Varying a minibinder against a VapC45 PIN-like domain

The target is a VapC45 PIN-like domain-containing protein from Microbacteriaceae. The binding site is a largely hydrophobic helical surface, bordered by charged side chains and loops.

Target sequence: MKIYLDENLPYVLAEPLSVVYREHVFSTHLEEGLTGTEDIPLLTSLRARGFEAFVTRDRAQLRDPDERKAVINSGLRWVGVADKRLKGLEQITVTVATLVAGLRVVIEHAPEGPTSYALKTVQHGAGQLVTIRDIRG

Starting 93-residue minibinder: MSRSEEIKFIVSEVRKFLAFLNTPEGKRNYEKAKAALDALLKKVESLKGFSPKQRAFLVILLNALYSVAENPDFEFDVEEIGDAVEAYLRRTS

Predicted complex (target, then binder):
């Protein structure tokens, strides 16, 4: 699976995730040359580049009807990560852990249509919670 | 110690750490798992042949995998992750 990490995520996430998910490709705005691209043209460009999933901290993105339509039209899986009020290294490591646990669900799921995956922050001693929805309905 | 020998050493230590985290003890004994993480991070810090980028990668990865390991449903592919860490360290050398 070819996975794009949105610009609102630390770009340093890509390398640890690539090590855990060796058969998958992680890319950021730096590798793609997409820095500062607006959401709708971004999603169109990602579709054209063969991306299959879009990971973002903007969990409210799908509440905007125009952005929701753009996500649907892109054919991308939408993956939302909680925006925790952590700083520095802890923010990065908790985000990596959340994606390591949650992306297994996204990769193994076989959706029949455009799908959103809302990932909860990893909790010690608990299983990963992922809310899965058909974006159309 | 040569650069290649340092890579093989740290990759071996990473494999041992992940194998421990896959055990029931590694998942349930938070004190031992944390001590194992901290010991490995000290070894990473002591290796002079690694760049700041390589050190940051190892610190981020090992802390994150420690946090994931407390999830009882998660089991690491120790050999695949170990091979990928080795490939990364050699590619970024």
């Amino acid at each position: 699976m070819k996975i794009y990490l949105d610009e609102n995520l630390p770009y340093v996430l890509a390398e640890p995730l690539s090590v855990v998910y060796r058969e998958h490709v992680f890319s950021t705005h730096l590798e793609e040359g997409l820095t500062g691209t607006e959401d709708i043209p971004l999603l169109t460009s990602l579709r054209a580049r063969g991306f299959e999933a879009f990971v973002t901290r903007d969990r409210a993105q799908l509440r905007d009807p125009d952005e929701r339509k753009a996500v649907i039209n892109s054919g991308l899986r939408w993956v939302g990560v909680a925006d925790k009020r952590l700083k520095g290294l802890e923010q990065i490591t908790v985000t990596v852990a959340t994606l390591v646990a949650g992306l297994r669900v996204v990769i193994e799921h076989a959706p029949e249509g455009p799908t959103s995956y809302a990932l909860k922050t990893v909790q010690h001693g608990a299983g990963q919670l992922v809310t899965i929805r058909d974006i159309r309905g | 110690m040569s650069r290649s020998e340092e890579i093989k050493f740290i990759v071996s230590e990473v494999r041992k750490f992940l194998a421990f985290l896959n055990t029931p003890e590694g998942k349930r004994n938070y004190e031992k798992a944390k001590a194992a993480l901290d010991a490995l991070l000290k070894k990473v810090e002591s290796l002079k042949g690694f760049s700041p980028k390589q050190r940051a990668f190892l610190v981020i990865l090992l802390n994150a995998l420690y946090s994931v390991a407390e999830n009882p449903d998660f089991e690491f592919d120790v050999e695949e992750i170990g091979d990928a860490v080795e490939a990364y360290l050699r590619r970024t050398s």

The binder's fourth helix lies across target residues P16, V19, I92, V96, A97 and V100, while its fifth faces target E15 and R22. All structures and binding effects here are computed rather than measured, and may be mistaken. Each candidate is compared with its parent, the best design so far.

Binder S67 grazes target A97, V122 and H124, and binder I81 brushes target V19 and V20. Does a candidate with S67A and I81V gain or lose affinity?

Prediction: It loses a great deal, and no reliable bound structure emerges. Such light contacts do not explain the loss.

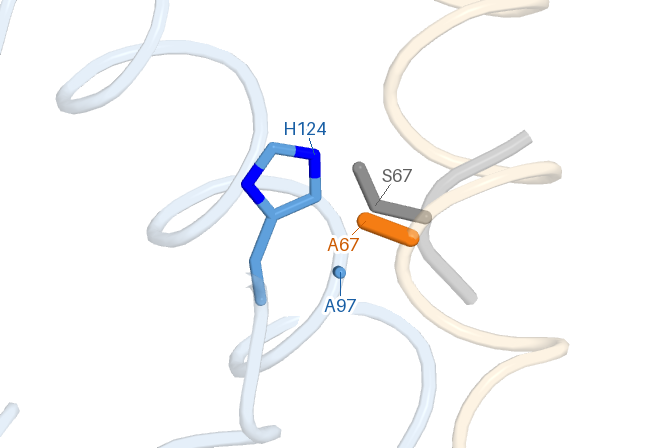
S67A beside target A97 and H124, with the old side chain gray, the new one orange and target residues blue. Each close-up shows one of several predicted models, with close polar atoms joined by dashes; the description keeps to bonds found in a majority of the models.

Binder L65 lightly touches target V20. If we introduce L65T with S67D, beside target A97, should we expect improvement?

Prediction: No, expect a steep decline, with no dependable pose. Polar groups may be costly near this greasy surface, though neither mutation is tested alone.

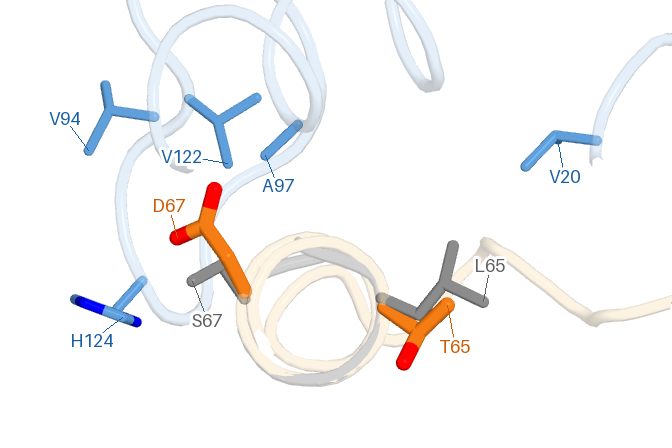
S67D and L65T laid onto the parent's pose, near target V20, A97, V122 and H124.

Binder Y88 rests against target E15 and hydrogen-bonds to it. Is binding better after Y88K, or not?

Prediction: Better, yes, and this becomes the parent. Lysine could suit the glutamate's charge, yet it only skims E15. Binder E80 gains a salt bridge to target R22 and escapes the like charge of target E23, while binder K53 loses its bridge to E15. The benefit may be indirect.

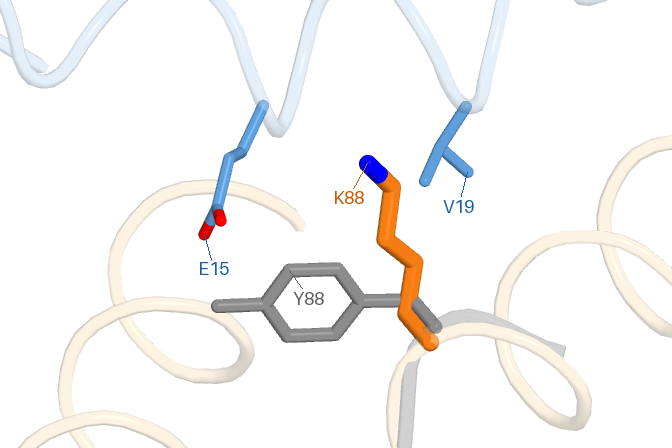
Y88K with target E15 and V19.

Binder A64 sits against target V96 and A97, and binder F74 reaches from a loop to target V100, A101 and R104. Do A64L and F74H make binding tighter or looser?

Prediction: Much looser, with no convincing complex. Leucine may crowd a close fit, and histidine may cover the hydrophobic patch less well.

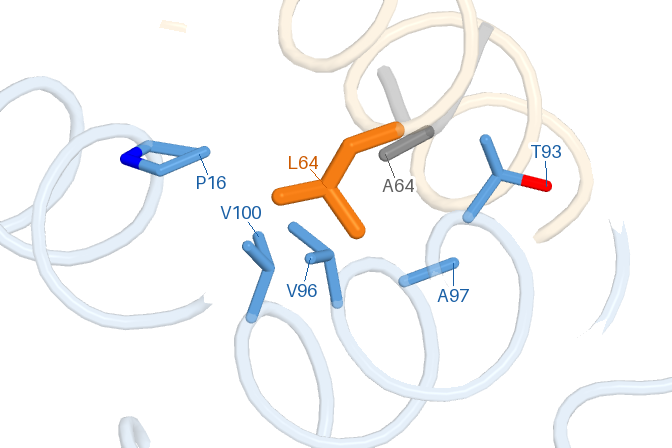
A64L on the parent's pose, among target P16, T93, V96, A97 and V100.

In the fifth helix, binder A84 nestles against target V19 and R22. What happens to binding with A84G?

Prediction: It probably deteriorates sharply, and the binder's placement becomes uncertain. Glycine removes a packing methyl group and tends to loosen helices, apparently without compensation here.

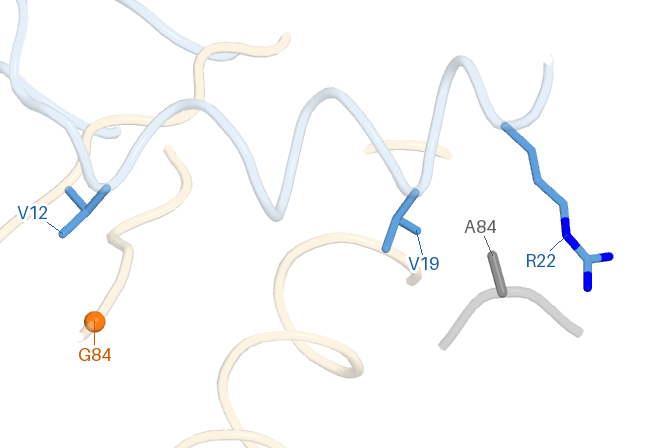
A84G on the parent's pose, near target V19 and R22.

Binder loop residue N71 brushes target A101, A126, G127 and Q128, while binder D83 forms a salt bridge with target R22. Do N71W and D83Q make a weaker or stronger partner?

Prediction: Far weaker, it appears. Tryptophan lies against target V122, G127 and Q128, while glutamine hardly reaches R22. Either the added bulk or the missing charge could outweigh the new packing.

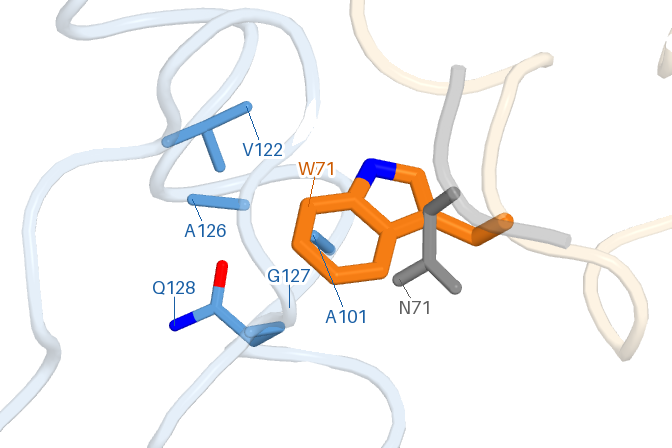
N71W with target V122, G127 and Q128.

From the fourth helix, binder I60 presses against target P16 and I92. Does I60L gain or lose affinity?

Prediction: It loses heavily, leaving no trustworthy pose. The two side chains match in size but branch differently, so shape probably matters here.

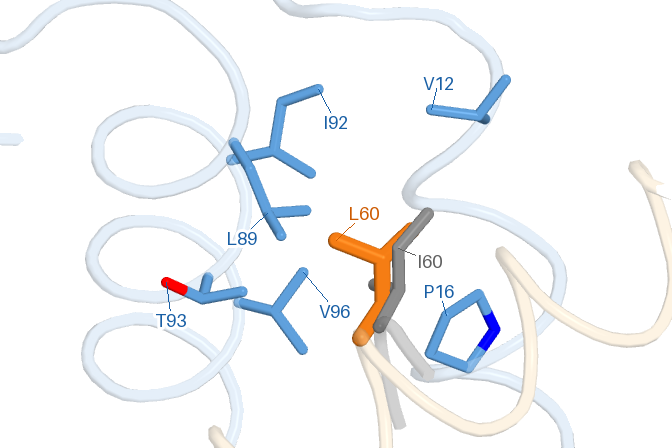
I60L among target P16, I92, T93 and V96.

Binder V68 contacts target A97 and V100, next to the patch covered by binder F74. Should we expect V68E and F74R to improve the binder?

Prediction: No, expect a large decline and no settled binding mode. Both mutations put charges against hydrophobic surface, where shedding water is likely expensive.

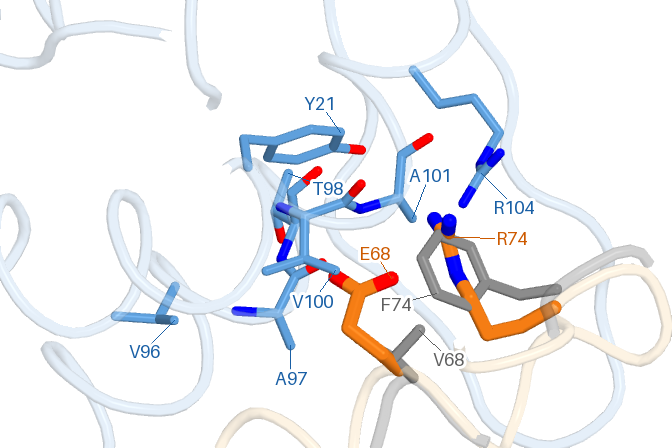
F74R and V68E on the parent's pose, near target A97, V100, A101 and R104.

Binder N63 leans on target T93, and binder E80 pairs with the charge of target R22. Is binding better after N63T and E80Y?

Prediction: No, it is worse. Threonine keeps the T93 contact, while tyrosine packs against R22 and hydrogen-bonds to its backbone. Binder A64 picks up target T93, but binder V59 and L61 lose their packing against target L89 and V19, respectively. Those losses, or the missing salt bridge, may be responsible.

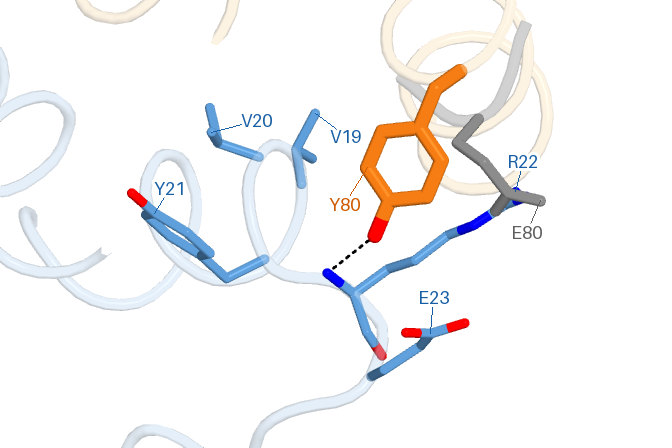
E80Y with target V19, R22 and E23.

Binder V68 meets target A97 and V100, while binder I81 just reaches target V19 and V20. Does a candidate with V68W and I81M bind more tightly or more loosely?

Prediction: Far more loosely, without a credible docked arrangement. Tryptophan may be too large for this spot, though methionine could contribute.

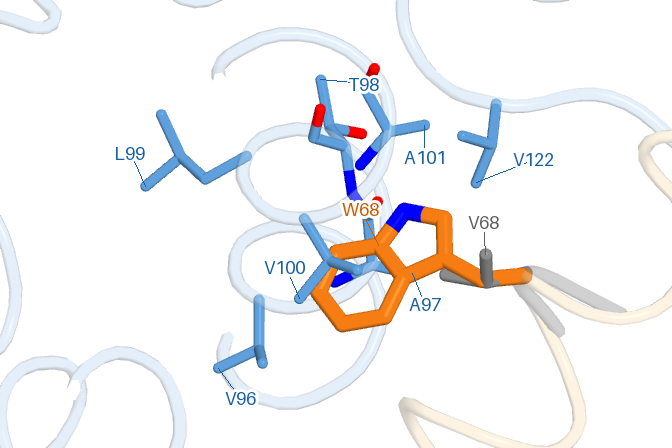
V68W on the parent's pose, among target A97, V100, A101 and V122.

Binder D83 makes a salt bridge to target R22. What happens when the binder carries D83Q alone?

Prediction: Binding probably stays level, so the parent is kept. Glutamine hydrogen-bonds to R22, and binder A64 adds contact with target T93. This charge seems dispensable, which points to N71W as the main problem in the earlier pair.

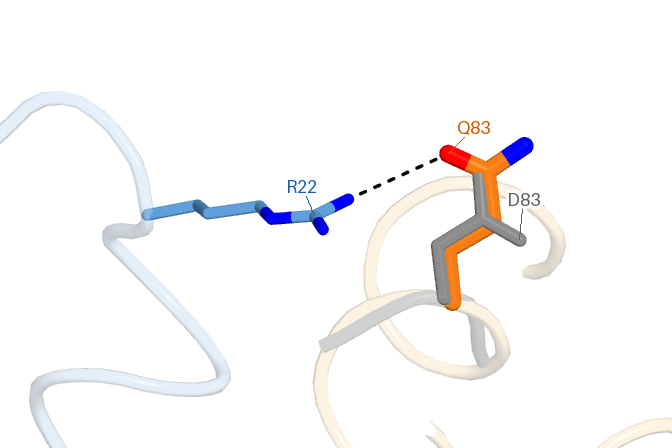
D83Q with target R22.

Binder D83 and A84 both contact target R22, with A84 also against target V19. Do D83E and A84L make a weaker or stronger partner?

Prediction: Much weaker, it appears, with no reliable pose. Glutamate preserves the charge, so crowding by leucine is a plausible but unisolated cause.

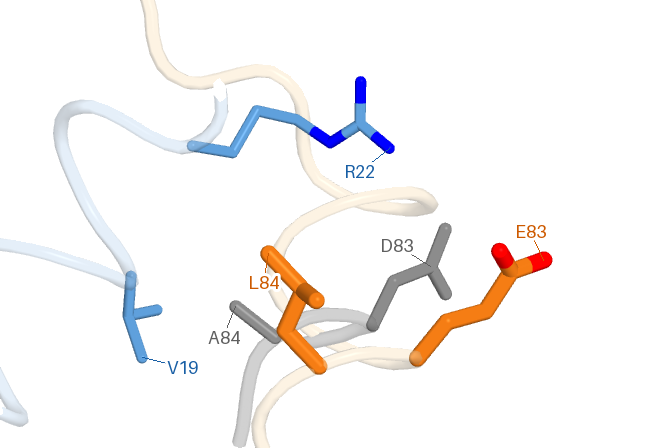
A84L and D83E with target V19 and R22.

Binder L40, in the third helix, has no lasting target contact, whereas binder A84 touches target V19 and R22. Does combining L40I with A84G gain or lose affinity?

Prediction: It loses substantially, and the complex is poorly defined. This resembles A84G alone, so L40I apparently offers no rescue.

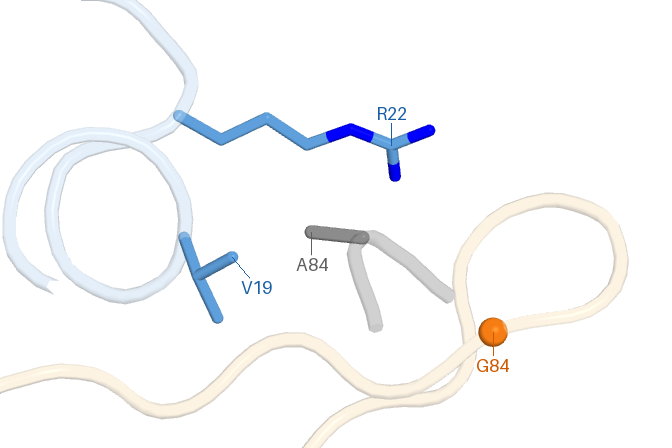
A84G laid onto the parent's pose, beside target V19 and R22.

Binder K42, also in the third helix, makes no steady contact, while binder N71 skims target A101 and the loop around G127. Should we expect improvement from K42A and N71D?

Prediction: No, expect a severe decline. Alanine makes no steady contact either, and aspartate only grazes target Q128. The contacts explain little, though both candidates that replace N71 fare badly.

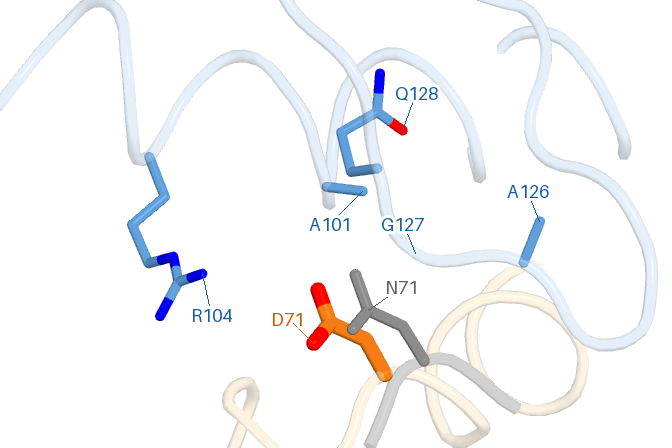
N71D with target A101, R104, G127 and Q128.

Binder V68 fits against target A97 and V100. Is binding better after V68L, or not?

Prediction: It is far worse, with no clear docking position. Even a slightly larger hydrophobic residue is disfavored, suggesting that valine's compact shape matters.

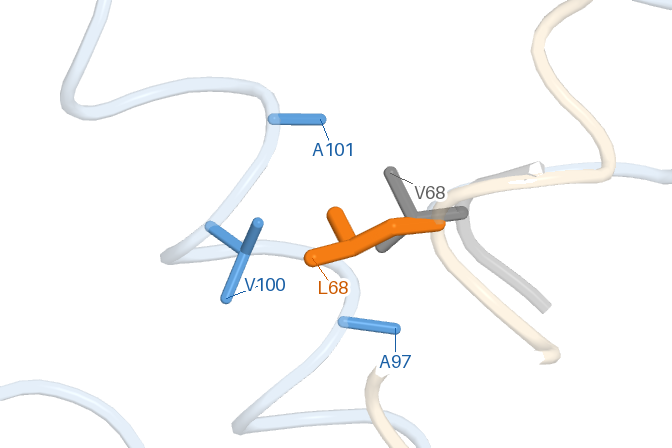
V68L on the parent's pose, near target A97, V100 and A101.

Binder A84 rests on target V19 and R22, while binder A87, a helical turn along, has no steady contact. Do A84G and A87E make binding tighter or looser?

Prediction: Tighter, and both mutations carry forward. Binder E87 forms a salt bridge with target R22, glycine only brushes V19 and R22, and binder L61 loses its packing on target V19. Because A84G alone fares badly in the same parent, A87E makes the difference, probably through that bridge. Whether glycine helps it or is merely tolerated is untested.

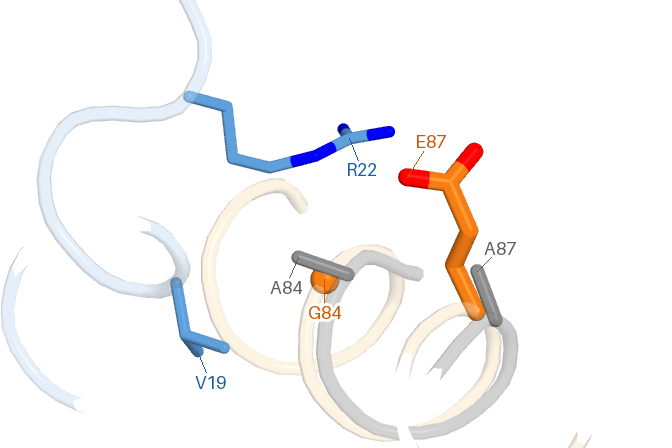
A84G and A87E with target V19 and R22.

Binder loop residue E70 lies against target H124, hydrogen-bonds to it and shares a backbone hydrogen bond with target G125. In this parent, binder K88 packs against target E15 and forms a salt bridge with it. What happens with E70P and K88Y?

Prediction: Binding probably improves, and both are kept. Proline packs against H124 and G125, tyrosine restores its hydrogen bond and packing with E15, and binder I60 gains packing on target P16 and T93. Proline may steady the loop, but the two effects are not separated. Since lysine wins earlier, the preference at position 88 may depend on its surroundings, or proline may outweigh a cost.

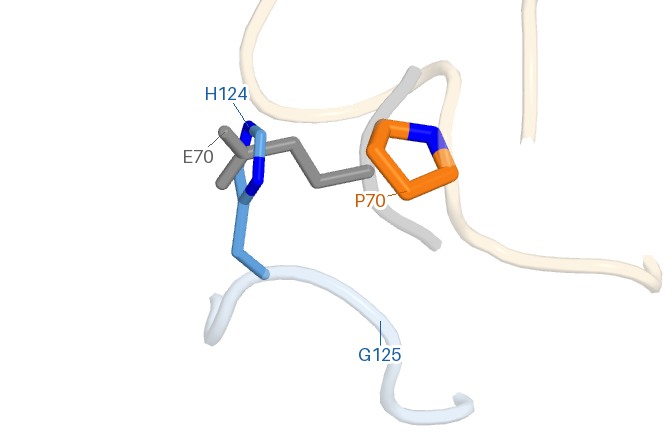
E70P with target H124 and G125.

This last candidate is the best overall, with a confidently modelled interface and far better predicted binding than the start. Its net mutations are E70P, A84G and A87E.

Final sequence: MSRSEEIKFIVSEVRKFLAFLNTPEGKRNYEKAKAALDALLKKVESLKGFSPKQRAFLVILLNALYSVAPNPDFEFDVEEIGDGVEEYLRRTS

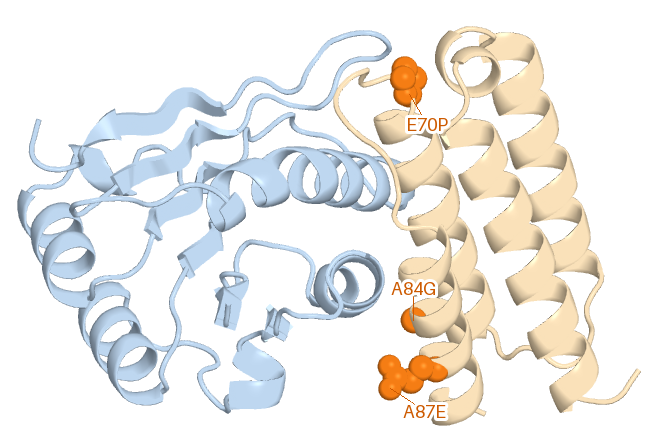
The final complex, with the target pale blue, the binder pale orange and side chains that differ from the start as orange spheres.

The predictions favor a closely fitted hydrophobic core: binder I60 against target P16 and I92, small A64 against target V96 and A97, compact V68 against target A97 and V100, and aromatic F74 over target V100, A101 and R104. The evidence is clearest at positions 60 and 68, where even leucine is disfavored. Binder F57, V59 and L61 add packing but are never varied.

At the rim, they favor acidic binder residues at 80 and 87 to meet target R22, while 83 accepts neutral glutamine. Proline at 70, facing target H124, does well together with tyrosine at 88, facing target E15. They argue against adding bulk or charge to the core, replacing lightly touching binder residues such as S67, N71 and I81 in the combinations tried, and using glycine at 84 without glutamate at 87.